# Mutating a nanobody against a GntR family regulator

The starting design is a 121-residue nanobody (VHH) that sits against a DNA-binding GntR family transcriptional regulator from Actinomycetes, possibly just one domain of it. All structures and outcomes here are computed, with no affinity measured.

Target sequence: MSVDSDGPEPIYRQIAAVITGRIADGTYAPNRLVPSEAAVCEEFGVSRRTARSAYQVLAEQGLVVTAPGKGTYVAPRQGSSKGKEH

Starting binder: QVQLVETGGGLVQPGGSLRLSCAASGFTFSETEMGWARQVPGKGLEWVSYIEVDGSTSYQDSVKGRFTISRDNAKSTVYLQMNSLKPEDTAVYYCATIQVDDSDGEPILSWGQGTQVTVSS

Predicted starting complex, target first:
Amino acid sequence: MSVDSDGPEPIYRQIAAVITGRIADGTYAPNRLVPSEAAVCEEFGVSRRTARSAYQVLAEQGLVVTAPGKGTYVAPRQGSSKGKEH
Amino acid sequence: QVQLVETGGGLVQPGGSLRLSCAASGFTFSETEMGWARQVPGKGLEWVSYIEVDGSTSYQDSVKGRFTISRDNAKSTVYLQMNSLKPEDTAVYYCATIQVDDSDGEPILSWGQGTQVTVSS
């Protein structure tokens, strides 16, 4: 839910986890923009470098793609709709 | 409704070539920027190239000199000519564009279903 500057995880990874959760629950829909780096800075009280690092984690995980000059978008959902199941 | 259909993928040996095509419909193609992205196994999603309305092109560094993007406005088709292919070019390649969604005025990324390119001996 929120970040913990005293926790063992670096803050940018905590921000990435929050945004991952918002993608998973549909707050940020596939194919749509995620908040700008500036909006992440404002929401989480972090530097622009920290916000950028969070988005880099998401891109490496295949959750977002940055189109140069056009913003960062949630990647389309592909094939793996398995979630949980029990 | 926007449709993008990629073709031309396949299995090719290192050093080989492929030409990808993307047939587009449902929007004014000649006034829209087009691009290619790829999903690399284990590495994630990245832009490869884009071509602007005025014909200006851009490429990621790892493909410059090997890949060429082009468009044919009369056929509403964008192409990616891929030469000197390497195993690290193995990926699903997506044709992409950014449109303004009529329902809310916000940008939305449109992608096709992708075409698999596999570079292996």

Numbering runs sequentially along each chain rather than following an antibody scheme.

In the binder's CDR3, Asp101 and Asp104 form salt bridges with target Arg32. Ile98 rests on target Lys70 and Tyr73, Pro107 on Leu33 and Tyr73, and Ile108 on Asn31 and Arg32. Leu109 lies against target Asn31 and Tyr73 and hydrogen-bonds to Asn31 through its backbone. Glu33 in CDR1 pairs with target Lys70, while framework residues Leu45, Trp47 and Trp111 cover target Val65, Ala67, Pro68, Ala75 and Pro76.

Each candidate mutates the binder and is compared with the baseline, the best design so far.

## Pro107Asp

Does the Pro107Asp variant bind the target more tightly than the baseline?

No, predicted binding is essentially unchanged, so proline stays. Aspartate gives up target Leu33 but still packs against Tyr73 and adds a hydrogen bond to it. Binder Trp111 also loses target Val65. The new bond may offset the lost packing.

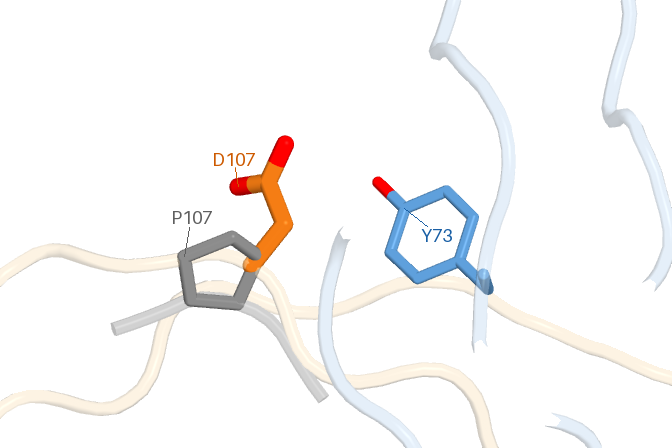
Pro107Asp near target Tyr73, with the old binder laid onto the new pose, the old side chain gray, the new one orange and target residues blue. Here and below, any dashes link polar atoms that lie close in one sampled model; the text counts only contacts that most of the models share.

## Glu33Asp

Is Glu33Asp worth making?

Not for binding; no change is expected, and glutamate stays. The shorter acid still forms the salt bridge with target Lys70, suggesting that either length can reach. Binder Leu109 loses a hydrogen bond to target Asn31 at no apparent cost.

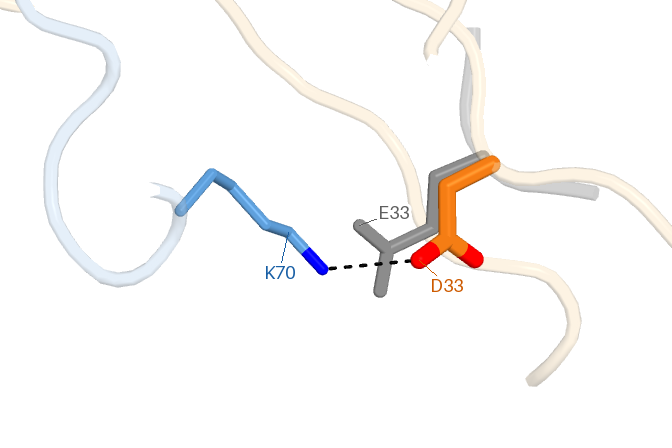
Glu33Asp beside target Lys70.

## Leu109Ile

Can I order Leu109Ile without worrying about losing binding?

Yes, binding is predicted to improve, and Ile109 joins the baseline. Isoleucine keeps the backbone-to-backbone hydrogen bond with target Asn31 and the packing on Tyr73, though it sheds leucine's other contacts with Asn31. Binder Trp111 gains a hydrogen bond to Asn31, so the benefit may come from a local adjustment.

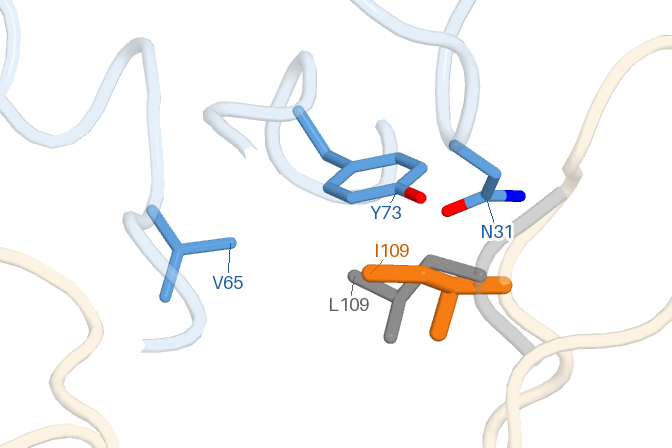
Leu109Ile with target Asn31, Val65 and Tyr73.

## Pro107Gly

Does Pro107Gly make a tighter binder than the baseline?

No, modelled binding is weaker, so proline stays. Its ring sits against target Leu33 and Tyr73, whereas glycine only grazes that area. Losing the side chain probably leaves this greasy patch uncovered and may also loosen CDR3.

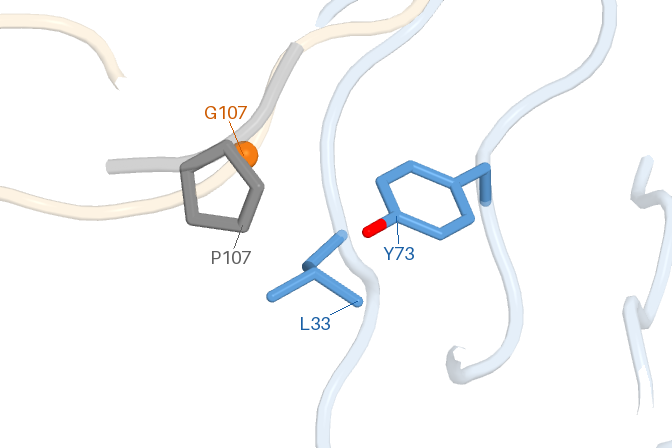
Pro107Gly with target Leu33 and Tyr73.

## Asp101Trp

What about Asp101Trp: is it worth it?

Probably not; binding is predicted to fall, and aspartate stays. Asp101 both packs and forms a salt bridge with target Arg32, while tryptophan finds no stable contact. Binder Asp102 takes up a bridge to Arg32, but Asp104 loses its own. The rearranged acids apparently fail to make up the difference.

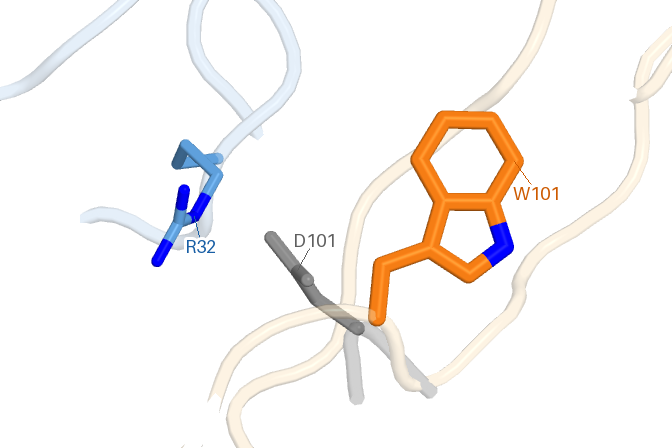
Asp101Trp near target Arg32.

## Ile108Asp

Can I order Ile108Asp and expect binding to hold?

No, the prediction is that binding drops, so isoleucine stays. Aspartate still lies against target Arg32, but forms no salt bridge and no longer touches Asn31. A charge that gives up water without gaining a partner could explain the loss.

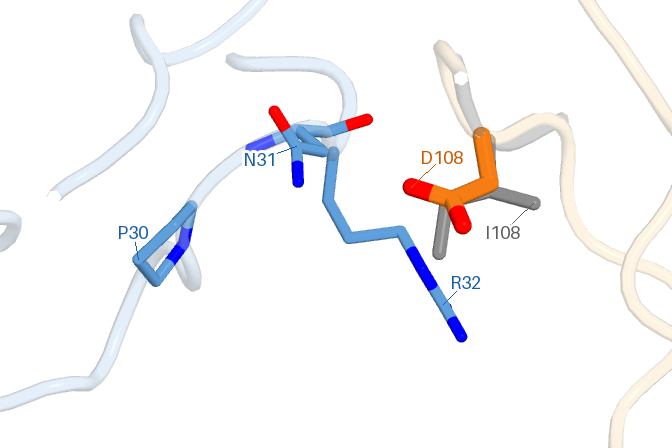
Ile108Asp with target Pro30, Asn31 and Arg32.

## Pro107Glu

Does the Pro107Glu variant hold the target more tightly?

No, computed binding is weaker, and proline stays. Glutamate hydrogen-bonds to target Tyr73, as aspartate does, but packs against neither Tyr73 nor Leu33. This suggests that position 107 needs some close packing, which a hydrogen bond alone cannot replace.

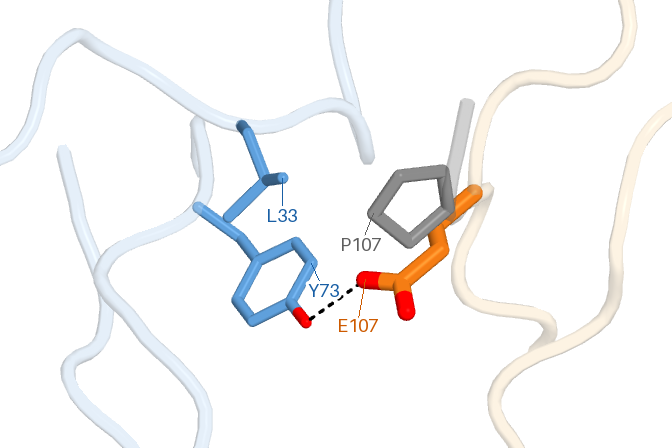
Pro107Glu with target Leu33 and Tyr73.

## Ile108Thr

Would Ile108Thr be worthwhile?

Not for binding, which is predicted to stay level, so the baseline keeps isoleucine. Threonine is similarly branched, preserves the packing on target Asn31 and Arg32, and adds a hydrogen bond to Arg32. An uncharged polar group seems acceptable here.

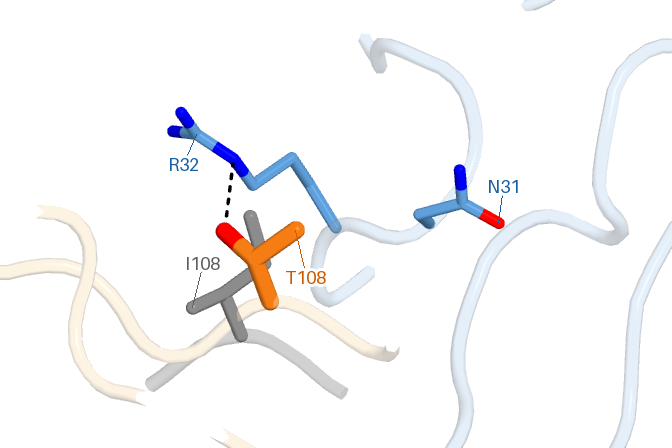
Ile108Thr with target Asn31 and Arg32.

## Tyr50His/Ile108Phe

Can I order Tyr50His/Ile108Phe without risking binding?

Yes, binding is expected to improve, and both mutations enter the baseline. In CDR2, Tyr50 hydrogen-bonds to the backbone of target Pro68 and leans on Lys70; histidine only brushes Pro68. Phe108 keeps target Arg32 but leaves Asn31, and binder Pro107 loses target Tyr73.

These losses do not explain the gain. An aromatic ring can lie favorably against arginine, but neither mutation is tested alone, so the credit belongs to the pair.

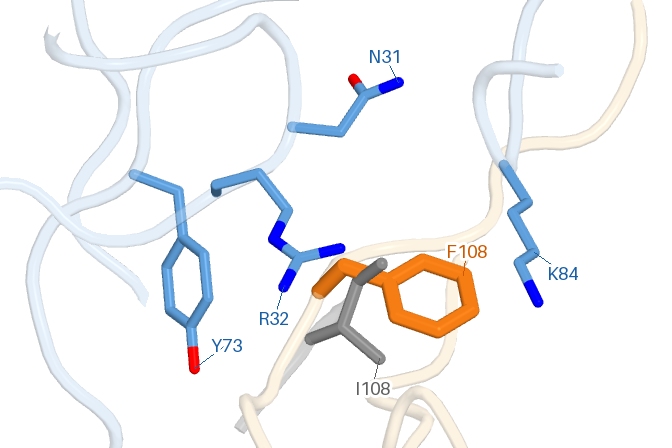
Ile108Phe with target Asn31, Arg32, Tyr73 and Lys84.

## Pro107Gly alongside His50 and Phe108

On this baseline, does Pro107Gly tighten binding?

No, predicted binding is far weaker, and proline stays. Here Pro107 packs only on target Leu33, and glycine makes just glancing contact with Arg32, Leu33 and Tyr73. The size of the drop may mean that proline also holds the loop in shape.

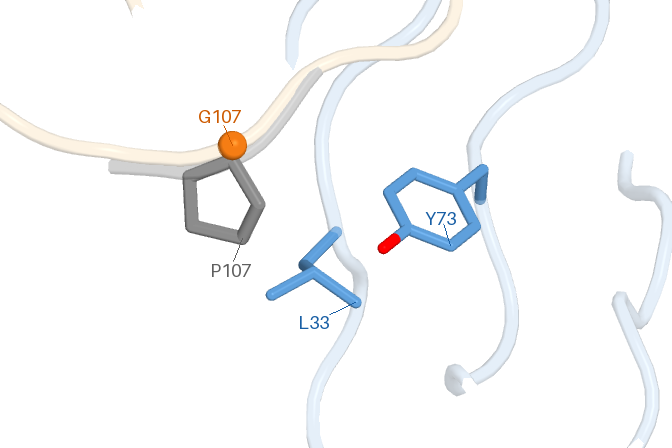
Pro107Gly with target Leu33 and Tyr73.

## Ser58Tyr

Is Ser58Tyr worth trying?

Probably, yes. A gain in binding is predicted, and Tyr58 is carried forward. Serine at this CDR2 position has no lasting contact, whereas tyrosine reaches target Pro68. Aromatic rings pack well on proline, which plausibly accounts for the gain. Binder Pro107 also regains target Tyr73.

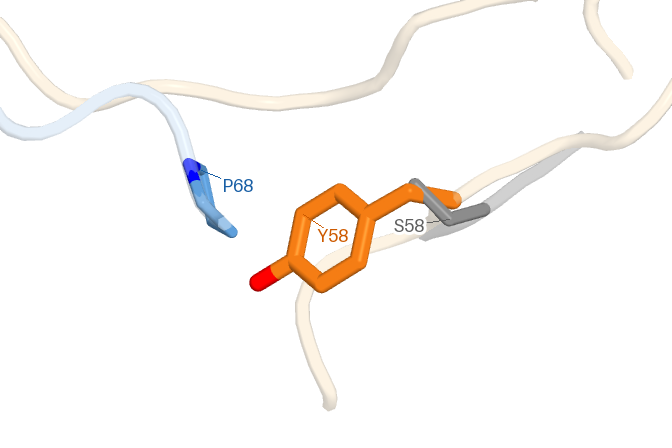
Ser58Tyr beside target Pro68.

## Asp104Tyr

Can I order Asp104Tyr without giving up binding?

No, modelled binding drops, so aspartate stays. The salt bridge to target Arg32 disappears, and tyrosine settles on nothing in its place. As at position 101, an acid seems more useful than a large ring.

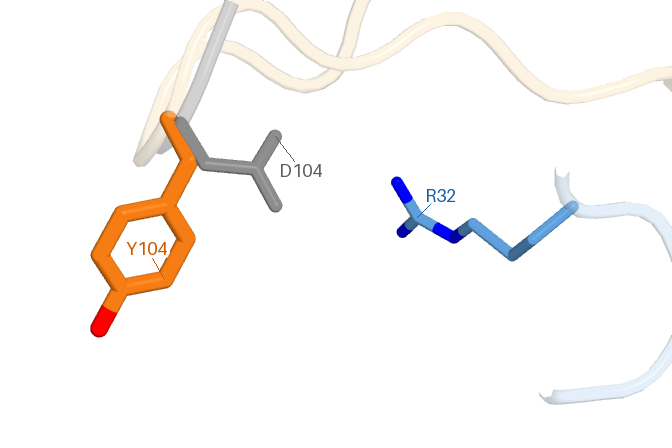
Asp104Tyr near target Arg32.

## Ile98Thr

Does the Ile98Thr variant bind more tightly than the baseline?

No, binding is predicted to weaken, and isoleucine stays. Ile98 fits against target Lys70 and Tyr73, while threonine scarcely reaches Tyr73. Binder Pro107 loses Tyr73 as well. The smaller, more polar side chain probably underfills this spot.

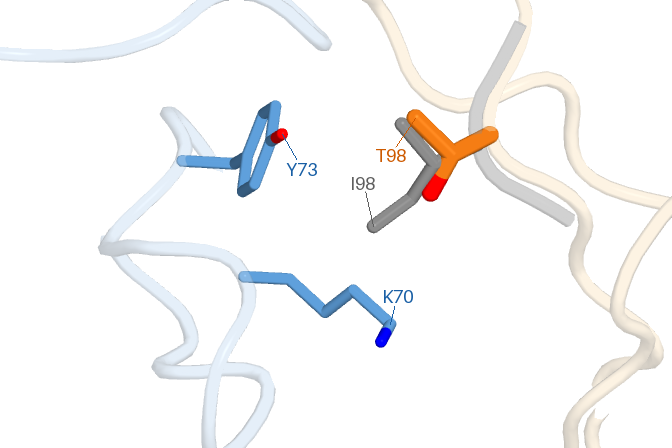
Ile98Thr with target Lys70 and Tyr73.

## Val53Thr/Pro107Gly

Is the combination Val53Thr/Pro107Gly worth it?

Probably not; computed binding falls, and neither mutation is kept. Position 53 in CDR2 makes no steady contact as valine or threonine, while glycine again forfeits the packing on target Leu33 and Tyr73. Given its results alone, Pro107Gly is the likelier cause.

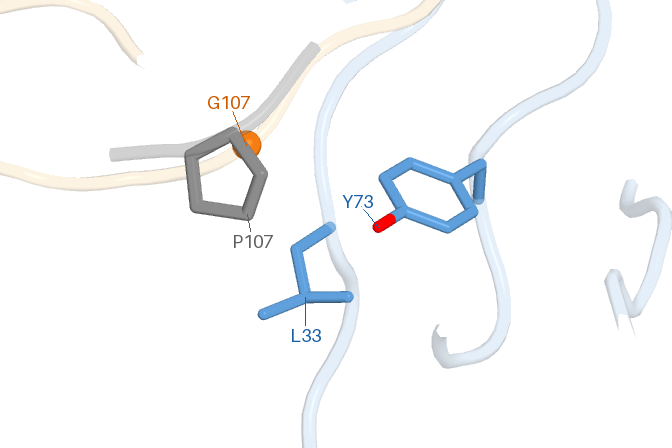
Pro107Gly with target Leu33 and Tyr73.

## His50Tyr/Phe108Arg

Can I order His50Tyr/Phe108Arg and count on keeping binding?

No, binding is expected to drop, so His50 and Phe108 stay. Histidine rests on target Lys70 in this baseline, and tyrosine does the same. Arg108 still packs on target Arg32 but brings positive charges together, while binder Trp47 gains target Thr66. Repulsion is a plausible cause, though its effect cannot be separated from that of His50Tyr.

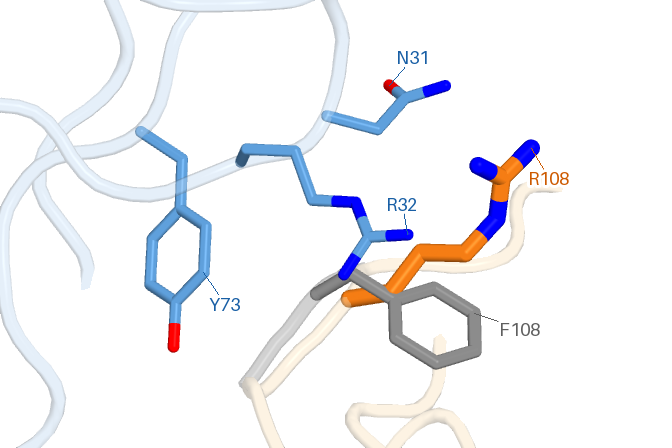
Phe108Arg with target Asn31, Arg32 and Tyr73.

## Ile109Leu

Does Ile109Leu give tighter binding than the baseline?

No, predicted binding is about the same, and isoleucine stays. Both residues make the backbone hydrogen bond to target Asn31 and pack on Tyr73, although binder Pro107 loses Tyr73 in this candidate. Isoleucine's earlier advantage seems to depend on the surrounding residues.

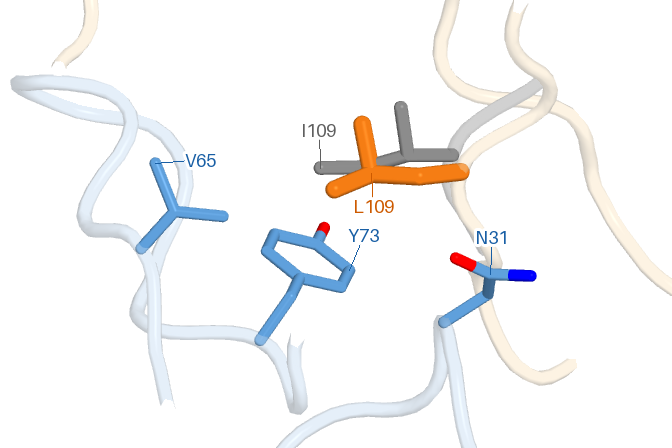
Ile109Leu with target Asn31, Val65 and Tyr73.

## Phe108Tyr

Would Phe108Tyr be worth making?

Not for binding; no change is expected, so phenylalanine stays. Either ring lies against target Arg32, and the added hydroxyl forms no hydrogen bond with the target. Binder Pro107 again loses target Tyr73 with little apparent effect.

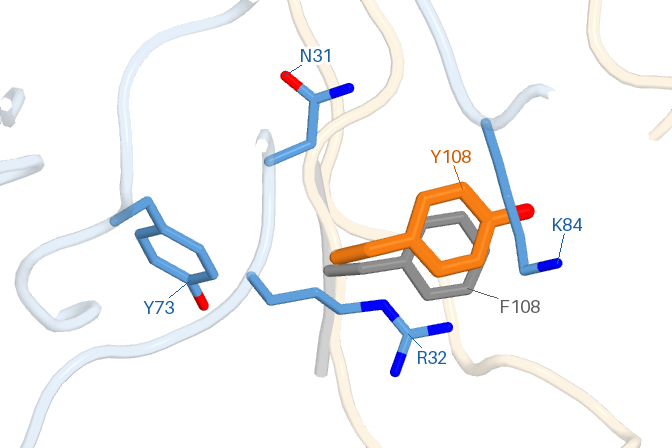
Phe108Tyr with target Asn31, Arg32, Tyr73 and Lys84.

## What does this target want from a binder?

The best design carries Tyr50His/Ser58Tyr/Ile108Phe/Leu109Ile. Its predicted binding is far better than that of the starting design, with moderate confidence in the modelled interface.

Final binder: QVQLVETGGGLVQPGGSLRLSCAASGFTFSETEMGWARQVPGKGLEWVSHIEVDGSTYYQDSVKGRFTISRDNAKSTVYLQMNSLKPEDTAVYYCATIQVDDSDGEPFISWGQGTQVTVSS

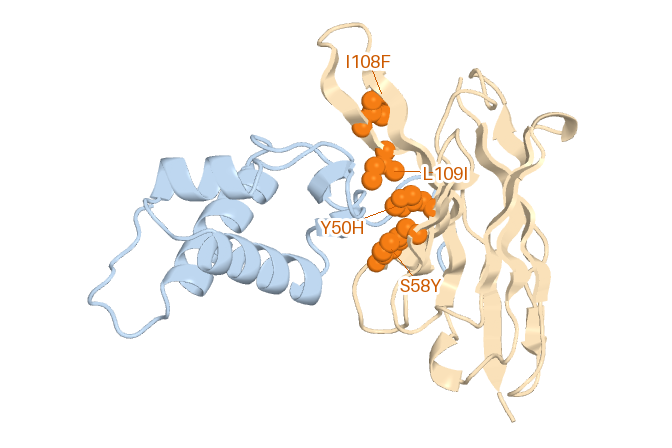
The whole final complex, with the target pale blue, the binder pale orange and the side chains that differ from the start as orange spheres.

Around target Arg32, the predictions favor acids at binder positions 101 and 104 and an uncharged residue at 108, where phenylalanine and tyrosine do equally well. Target Lys70 takes either acid at binder position 33, and in the final model it also meets binder His50 and forms a salt bridge with Glu52.

Along target Tyr73 and Leu33, the predictions favor close packing from binder Ile98, Pro107 and an isoleucine or leucine at 109, whose backbone bonds to target Asn31. A tyrosine at binder position 58 helps cover target Pro68. Framework residues Leu45, Trp47 and Trp111 cover target Val65, Ala67, Pro68 and Pro76, though no candidate tests them.

The predictions argue against glycine or glutamate at binder position 107, threonine at 98, and bulky aromatics in place of Asp101 or Asp104. They also disfavor aspartate, and probably arginine, at 108.